# A nanobody against a Pseudomonas phage tail assembly chaperone

Let's begin with a valine. It sits on a helix of our target, a tail assembly chaperone from a Pseudomonas phage, and several side chains of our starting nanobody gather around it. All structures and binding outcomes here are computational predictions, not experimental measurements.

The target: MAKIKIAPAPTFGATVQIPRVGGESLAVGFTFKYLDRLALAAFIDQQQADAQVLVEGVDKRTVVEQAQAEIDVQVKNMLTVVDQWDFEDALGEDSLRALATTFAGAPEAVMSAYFQAYREARLGN

The starting nanobody: QVQLVESGGGPVEAGGSLRLSCAASGRTSSNANFAWFRQAPGKEREFLSVLLPSFNVTSIADSVKGRFTMSRDPAKITVYLQMNGLKPEDTAVYYCAALEDLSLLPFFKKQGLDDWGQGTQVTVSS

This is the structural model for those sequences.
Amino acid sequence: MAKIKIAPAPTFGATVQIPRVGGESLAVGFTFKYLDRLALAAFIDQQQADAQVLVEGVDKRTVVEQAQAEIDVQVKNMLTVVDQWDFEDALGEDSLRALATTFAGAPEAVMSAYFQAYREARLGN
Amino acid sequence: QVQLVESGGGPVEAGGSLRLSCAASGRTSSNANFAWFRQAPGKEREFLSVLLPSFNVTSIADSVKGRFTMSRDPAKITVYLQMNGLKPEDTAVYYCAALEDLSLLPFFKKQGLDDWGQGTQVTVSS
């Protein structure tokens, strides 16, 4: 019988349903970085701080400027938690920006899948 | 298919308070953002506030900061605009909007009145 350490796997996988305009969702495999309880809490705190900055400027931006600011935050979040993906494109800031720009619903779908894995671990054991 | 209904307006004396409600009927995306606007006679529609429920953050326009606050009932798809220290210049029709894309906020400022609902009237007497 193998001994079990208090050391989680550094990554975990999930399938993300990427919504598209005018078509069915794309099912894409992602590998995510595991953040322990305190690191995850710090990430959530950073997301709230970034969202506050995003909304404080909303009244003074054009449509394009606001969309760009939102994409910048979305790319930052995905860079933090995505380890690998099944797109043919090499994972990086430029390709994450292309994802967020091409499929406007993709960043939310990615982050939702990420946090859903933590909810399942807390509820379903 | 989402319908938003504003309520809670009415006459109020200067210095008074009102709480406006915006209730959703039908289906609302869990990521929908909510905004309040107002329009006084002869003026352009003015942005007042926005709430991003996913992050529990709000922004209030400088013109009403310190007097108005925006909140949401987590048990319902209902957002509120609490208005304190009301002044005659706050007299306007107040509108709410649900925004799936925050970048569309400037579009709602410029949308013609024929594309908006009725809103709720606030009238502040001196």
């Amino acid at each position: 019988m193998a001994k079990i350490k208090i050391a989680p796997a550094p990554t975990f996988g999930a399938t993300v349903q990427i919504p598209r305009v005018g078509g069915e969702s794309l099912a894409v495999g992602f590998t995510f970085k595991y953040l322990d309880r305190l690191a995850l809490a710090a990430f959530i705190d950073q997301q709230q701080a970034d969202a506050q900055v995003l909304v404080e400027g909303v009244d003074k931006r054009t449509v394009v400027e606001q969309a760009q600011a939102e994409i910048d935050v979305q790319v930052k979040n995905m860079l933090t938690v995505v380890d690998q993906w099944d797109f043919e494109d090499a994972l990086g800031e430029d390709s994450l920006r292309a994802l967020a720009t091409t499929f406007a619903g993709a960043p939310e779908a990615v982050m939702s899948a990420y946090f859903q894995a933590y909810r399942e671990a807390r509820l379903g054991n | 298919q989402v319908q938003l209904v504003e309520s809670g307006g009415g006459p109020v004396e200067a210095g008074g308070s009102l709480r406006l409600s915006c209730a959703a009927s039908g289906r609302t995306s869990s990521n929908a953002n909510f905004a309040w606007f107002r329009q006084a006679p002869g003026k352009e529609r003015e942005f007042l506030s926005v709430l991003l429920p996913s992050f529990n953050v709000t922004s209030i326009a400088d013109s009403v900061k310190g007097r108005f606050t925006m909140s949401r009932d987590p048990a319902k798809i209902t957002v509120y605009l609490q208005m304190n220290g009301l002044k005659p210049e706050d007299t306007a029709v107040y509108y709410c909007a649900a925004l799936e894309d925050l970048s569309l906020l400037p579009f709602f400022k410029k949308q013609g009145l024929d594309d908006w609902g009725q809103g709720t009237q606030v009238t502040v007497s001196s």

Numbering runs sequentially along each chain, without an antibody scheme. Our valine is target Val55, covered by the binder's CDR2, while CDR3 reaches from target Val58 to Glu70. Mutations always belong to the binder, and each design is built on and compared with the best so far, the parent sequence.

## Leu102→Phe, Ser103→Pro, Lys109→Arg

We start in CDR3. Leu102 rests on target Val58 and Gln66, and Lys109 grazes target Asp59. Ser103 lies against target Gln66 and Ala67, with its backbone hydrogen-bonded to Glu70.

The modelled interaction gets weaker, and no reliable pose emerges. Proline lacks an amide hydrogen, so it may sacrifice the backbone bond.

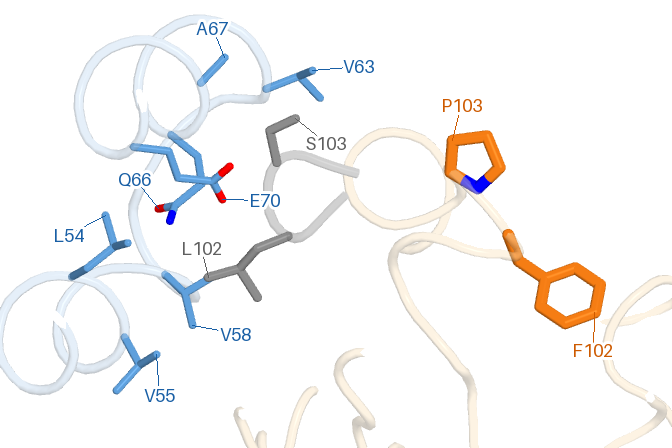
Ser103→Pro and Leu102→Phe are overlaid on the parent pose near target Val58, Gln66 and Glu70, with old side chains gray, new ones orange and target residues blue. The close-ups each come from a single predicted structure, whose polar contacts are dashed; some don't hold up in repeat predictions, and the text doesn't count them.

## Ser103→Ile, Leu105→Asn

Here we change that same serine along with Leu105, which leans on target Val58.

The calculation disfavors the pair and cannot place the binder confidently. Polar asparagine is probably a poor partner for valine, though isoleucine could share the blame.

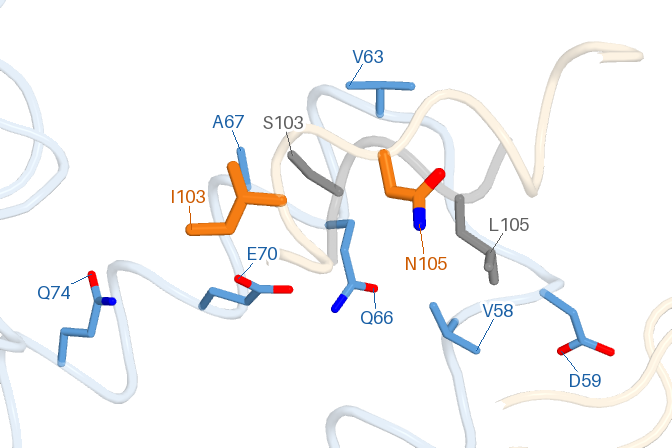
Ser103→Ile and Leu105→Asn appear with target Val58, Gln66, Ala67 and Glu70.

## Val57→Gln, Ser59→Ala, Ser103→Tyr

Two CDR2 mutations now accompany one at Ser103. Val57 touches target Ala51, Gln52 and Val55, while Ser59 hydrogen-bonds to the backbone of that valine.

This is computed to be unfavorable, with an uncertain pose. Alanine removes the bonding hydroxyl, and glutamine may crowd the helix.

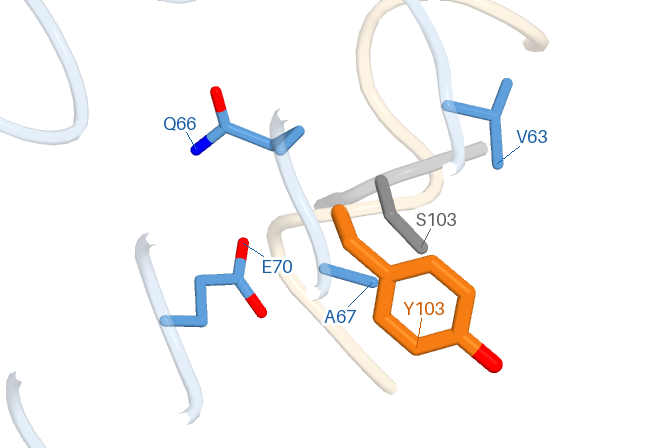
Ser103→Tyr is shown beside target Val63, Gln66, Ala67 and Glu70.

## Leu52→Phe, Thr58→Arg, Asp101→Lys

In CDR2, Leu52 covers target Val55 and the Thr58 backbone bonds to target Gln52. In CDR3, Asp101 sits near a like charge, target Glu70.

The combination is predicted to be severely damaging, leaving no trustworthy pose. Any relief of repulsion is perhaps outweighed by the added bulk in CDR2.

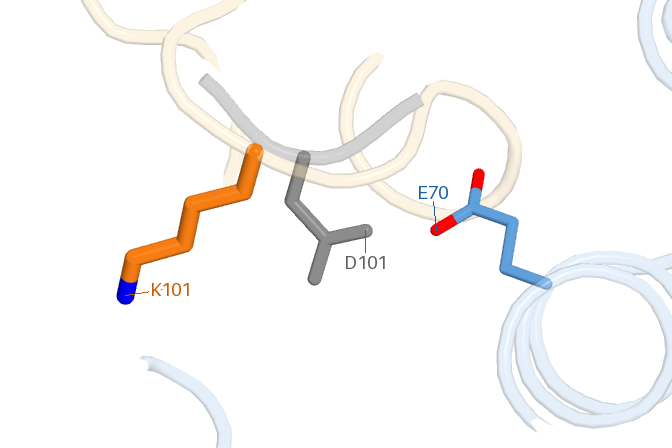
Asp101→Lys is overlaid on the parent pose beside target Glu70.

## Leu52→Ile, Leu102→Phe, Ser103→Tyr

What about reshaping both loops? Leu52 meets target Val55, Leu102 meets target Val58 and Gln66, and Ser103 meets target Gln66, Ala67 and Glu70.

The modelled interaction gets much weaker, and the placement is doubtful. Isoleucine branches closer to the backbone than leucine and might fit poorly, but we cannot separate the three effects.

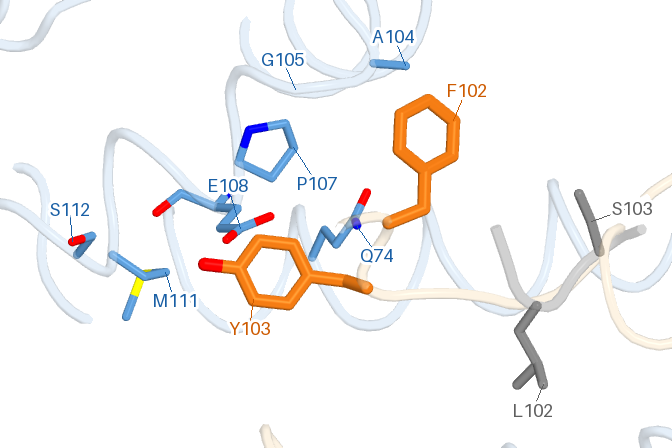
Ser103→Tyr and Leu102→Phe are overlaid on the parent pose, with target Gln74, Pro107, Glu108 and Met111 drawn.

## Phe55→Leu, Leu105→Lys, Pro106→Tyr

The binder's Phe55, in CDR2, lies across target Gln47 and Ala51 and bonds through its backbone to Gln48. In CDR3, Leu105 meets target Val58, and Pro106 meets target Thr62 and Val63.

This design is strongly disfavored by the calculation and has no dependable pose. Losing a flat ring and putting charge beside a valine are both plausible costs.

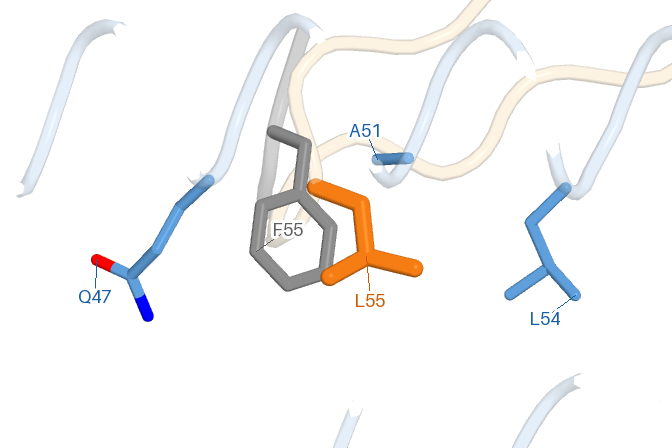
Phe55→Leu is overlaid on the parent pose near target Gln47, Ala51 and Leu54.

## Asn56→Phe, Ser103→Ile

Asn56, in CDR2, only brushes target Gln48, while Ser103 holds its place by target Gln66, Ala67 and Glu70.

The result is computed to be highly unfavorable, with no settled pose. Both designs with Ile103 fare poorly, hinting that early branching is unwelcome there.

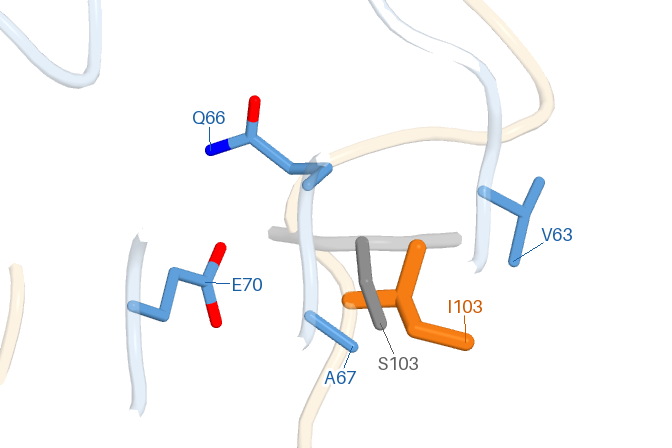
Ser103→Ile is drawn with target Val63, Gln66, Ala67 and Glu70.

## Leu52→Pro, Pro106→Lys

Now one proline arrives and another leaves. Leu52 contacts target Val55, and Pro106 contacts target Thr62 and Val63.

The prediction is heavy damage, without a credible pose. Proline at 52 could distort CDR2 and uncover the valine, which would mask whatever lysine does.

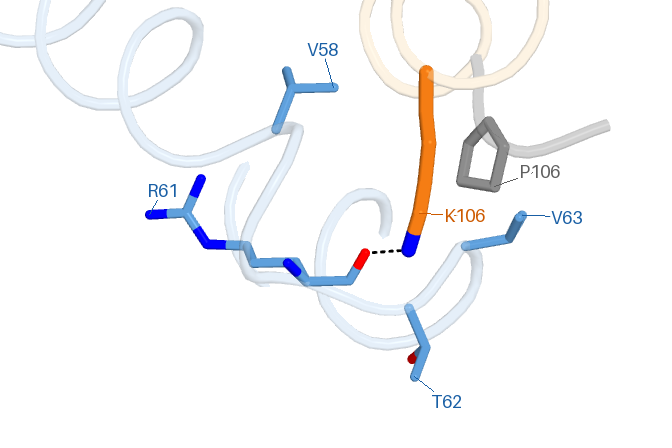
Pro106→Lys is shown among target Val58, Arg61, Thr62 and Val63.

## Phe55→Tyr, Lys109→Asn

We add a hydroxyl to the ring on target Gln47 and Ala51, and replace the lysine that skims target Asp59.

These mutations are predicted to be tolerated, with essentially no change, so the parent sequence stays. Tyrosine keeps the ring's contacts, which likely explains the tie, and Asn109 finds no lasting partner.

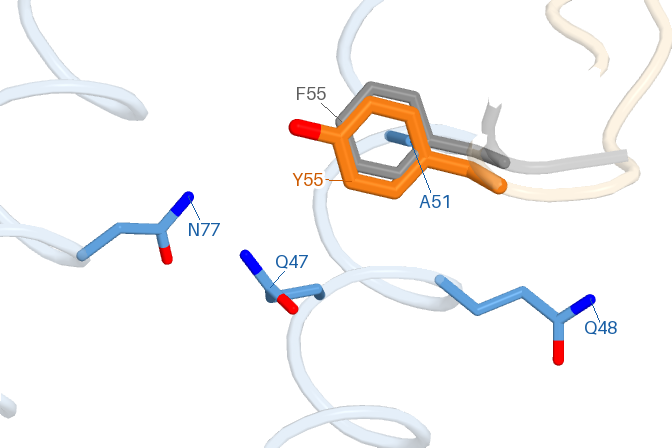
Phe55→Tyr appears with target Gln47, Gln48 and Ala51.

## Val57→Ala, Ser103→Tyr, Pro106→Lys

Val57 sits on target Ala51, Gln52 and Val55, Ser103 on target Gln66 and Ala67, and Pro106 on target Thr62 and Val63.

The modelled interaction gets much stronger, and this becomes the parent sequence. Ala57 keeps the same partners with less bulk. Tyr103 preserves the backbone bond to target Glu70 and reaches Val63. Lys106 hydrogen-bonds to the backbone of target Asp59 and Arg61, where the helix gives way to a loop and carbonyls are likely free to accept an amine. Leu102 also gains target Leu54, and Asp101 no longer sits close to Glu70.

Notice that Tyr103 and Lys106 both appeared in disfavored designs. Their companions evidently matter, and no single mutation can claim this gain.

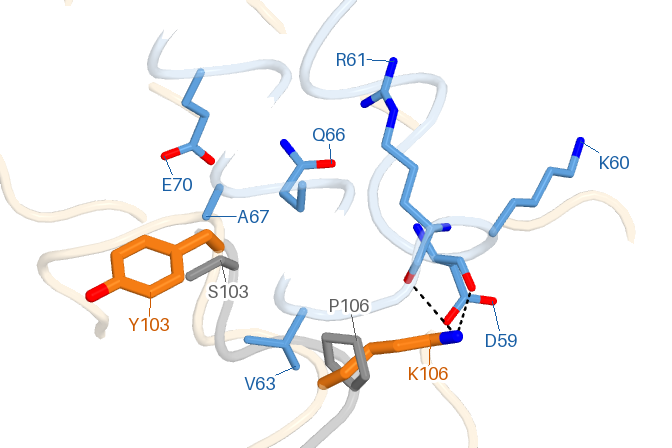
Ser103→Tyr and Pro106→Lys are shown with target Asp59, Arg61, Val63, Gln66 and Glu70.

## Leu52→Val, Tyr103→Val

In the new parent sequence, Leu52 still covers target Val55, and Tyr103 spans target Val63, Gln66 and Ala67.

The calculation strongly disfavors the two valines and finds no convincing pose. Shorter side chains may leave gaps under both loops.

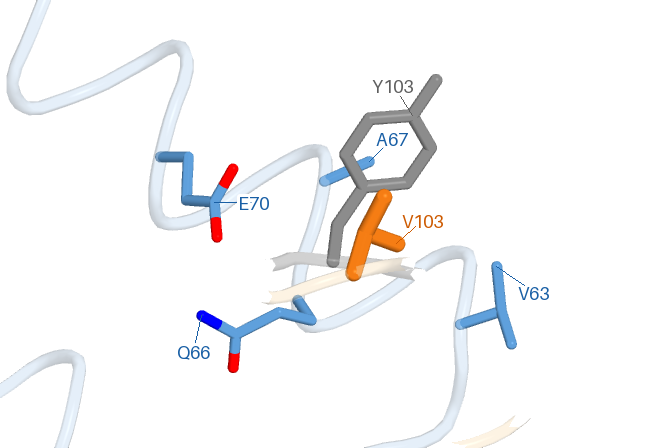
Tyr103→Val is drawn beside target Val63, Gln66, Ala67 and Glu70.

## Tyr103→Val, Lys109→Tyr

This time the Tyr103 mutation is paired with one at Lys109, which here forms a salt bridge with target Asp59.

The predicted effect is very damaging. Val103 keeps target Gln66 and Ala67 but loses Val63 and the Glu70 bond, while Tyr109 makes no stable contact. Leu105 also leaves target Val58, suggesting that CDR3 as a whole sits less well.

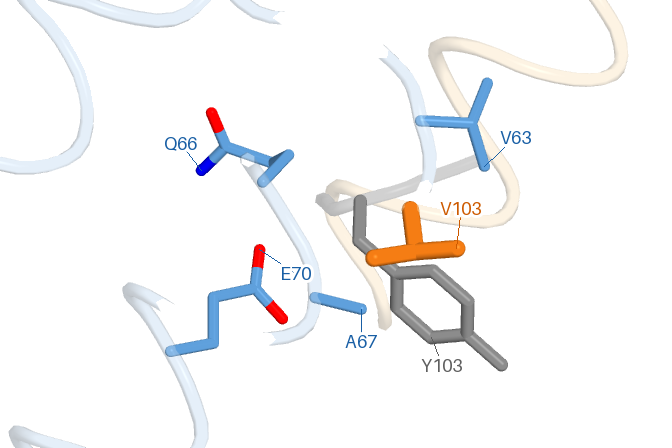
Tyr103→Val appears against target Val63, Gln66, Ala67 and Glu70.

## Thr58→Asn, Ser59→Thr, Phe107→Leu

Thr58 bonds through its backbone to target Gln52, Ser59 bonds to the backbone of target Val55, and Phe107 in CDR3 lightly touches target Val63.

The modelled interaction gets far weaker. The pose shifts: the Asn58 backbone bonds to target Gln48 instead, Thr59 loses the hydrogen bond, Leu107 has no steady partner, and Leu52 leaves target Val55. The original bonds probably hold CDR2 in register.

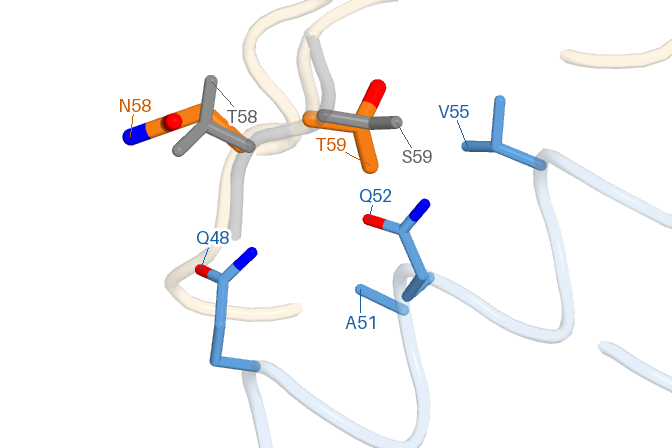
Ser59→Thr and Thr58→Asn are shown near target Gln48, Gln52 and Val55, with the old binder overlaid on the new pose.

## Ser54→Lys, Phe55→Tyr

In CDR2, Ser54 has no consistent target contact, and Phe55 rests on target Gln47, Gln48 and Ala51.

The pair is predicted to be advantageous and becomes the parent sequence. Tyr55 keeps those partners but loses the backbone bond to Gln48, and Lys54 makes no steady contact. The contacts do not explain the gain, though longer-range attraction between lysine and this acidic target is conceivable.

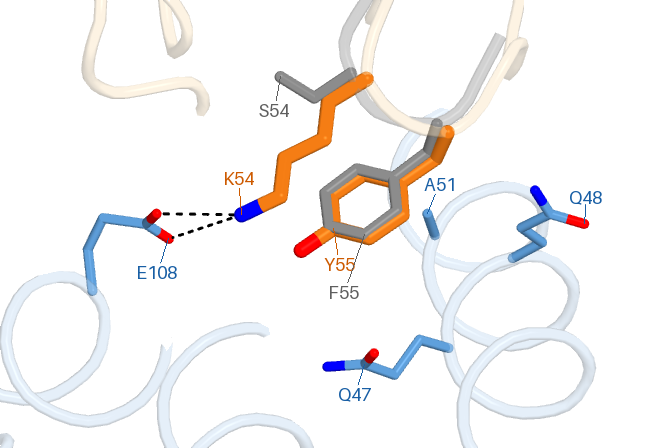
Phe55→Tyr and Ser54→Lys are drawn with target Gln47, Gln48, Ala51 and Glu108.

## Leu52→Ser, Glu100→Arg, Lys109→Asn

Leu52 sits on target Val55. In CDR3, Glu100 has no regular partner, and Lys109 only skims target Asp59.

This is computed to be very unfavorable. Ser52 hardly reaches the valine, and binder Val50 loses it too. Arg100 just brushes target Glu108, and Asn109 holds nothing. A broken hydrophobic cluster is the likeliest cause.

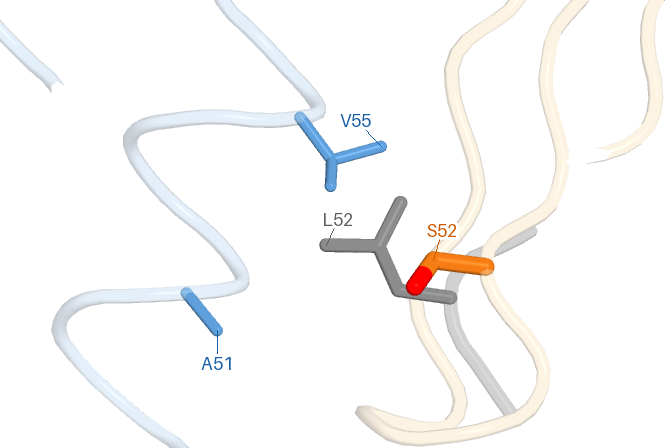
Leu52→Ser is shown beside target Ala51 and Val55.

## Asn31→Ser, Asp101→Arg

Asn31, in CDR1, hydrogen-bonds to target Glu108, while Asp101 now has no steady contact.

The modelled interaction is about unchanged, and we keep the parent sequence. Ser31 loses the bond, Arg101 meets target Ala104, and the Tyr55 backbone regains target Gln48. These effects may be small, or may cancel.

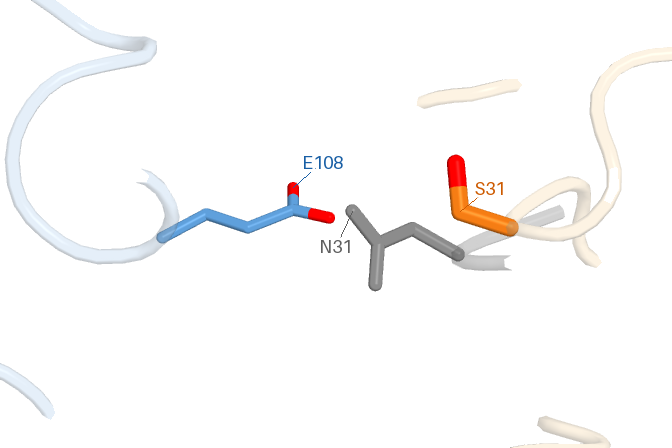
Asn31→Ser is drawn with target Glu108.

## What this target wants

Our best design carries Ser54→Lys, Phe55→Tyr, Val57→Ala, Ser103→Tyr and Pro106→Lys. Its modelled interface is confident, and its predicted interaction is much stronger than the starting one.

Its sequence: QVQLVESGGGPVEAGGSLRLSCAASGRTSSNANFAWFRQAPGKEREFLSVLLPKYNATSIADSVKGRFTMSRDPAKITVYLQMNGLKPEDTAVYYCAALEDLYLLKFFKKQGLDDWGQGTQVTVSS

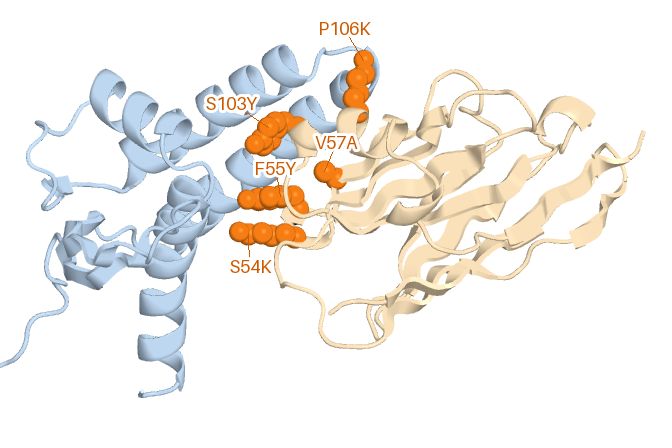
The whole final complex shows the target in pale blue, the binder in pale orange and the mutated side chains as orange spheres.

The predictions favor a close hydrophobic cover for target Val55 and Val58, supplied by binder Val50, Leu52, Ala57, Leu102 and Leu105. Around that core, they favor an aromatic ring at binder 55 over target Gln47 and Ala51, tyrosine at 103 along target Gln66 to Glu70, and lysine at 106 to meet the backbone of target Asp59 and Arg61. Binder Thr58 and Ser59 appear to set the register with hydrogen bonds, and framework Asp62 pairs with target Lys60.

The predictions argue against replacing Leu52, since every design that does so is strongly disfavored. They also discourage valine, isoleucine or proline at 103, polar side chains at 105, and disturbing Thr58 and Ser59. Because no mutation is tested alone, each of these preferences is an inference from combinations.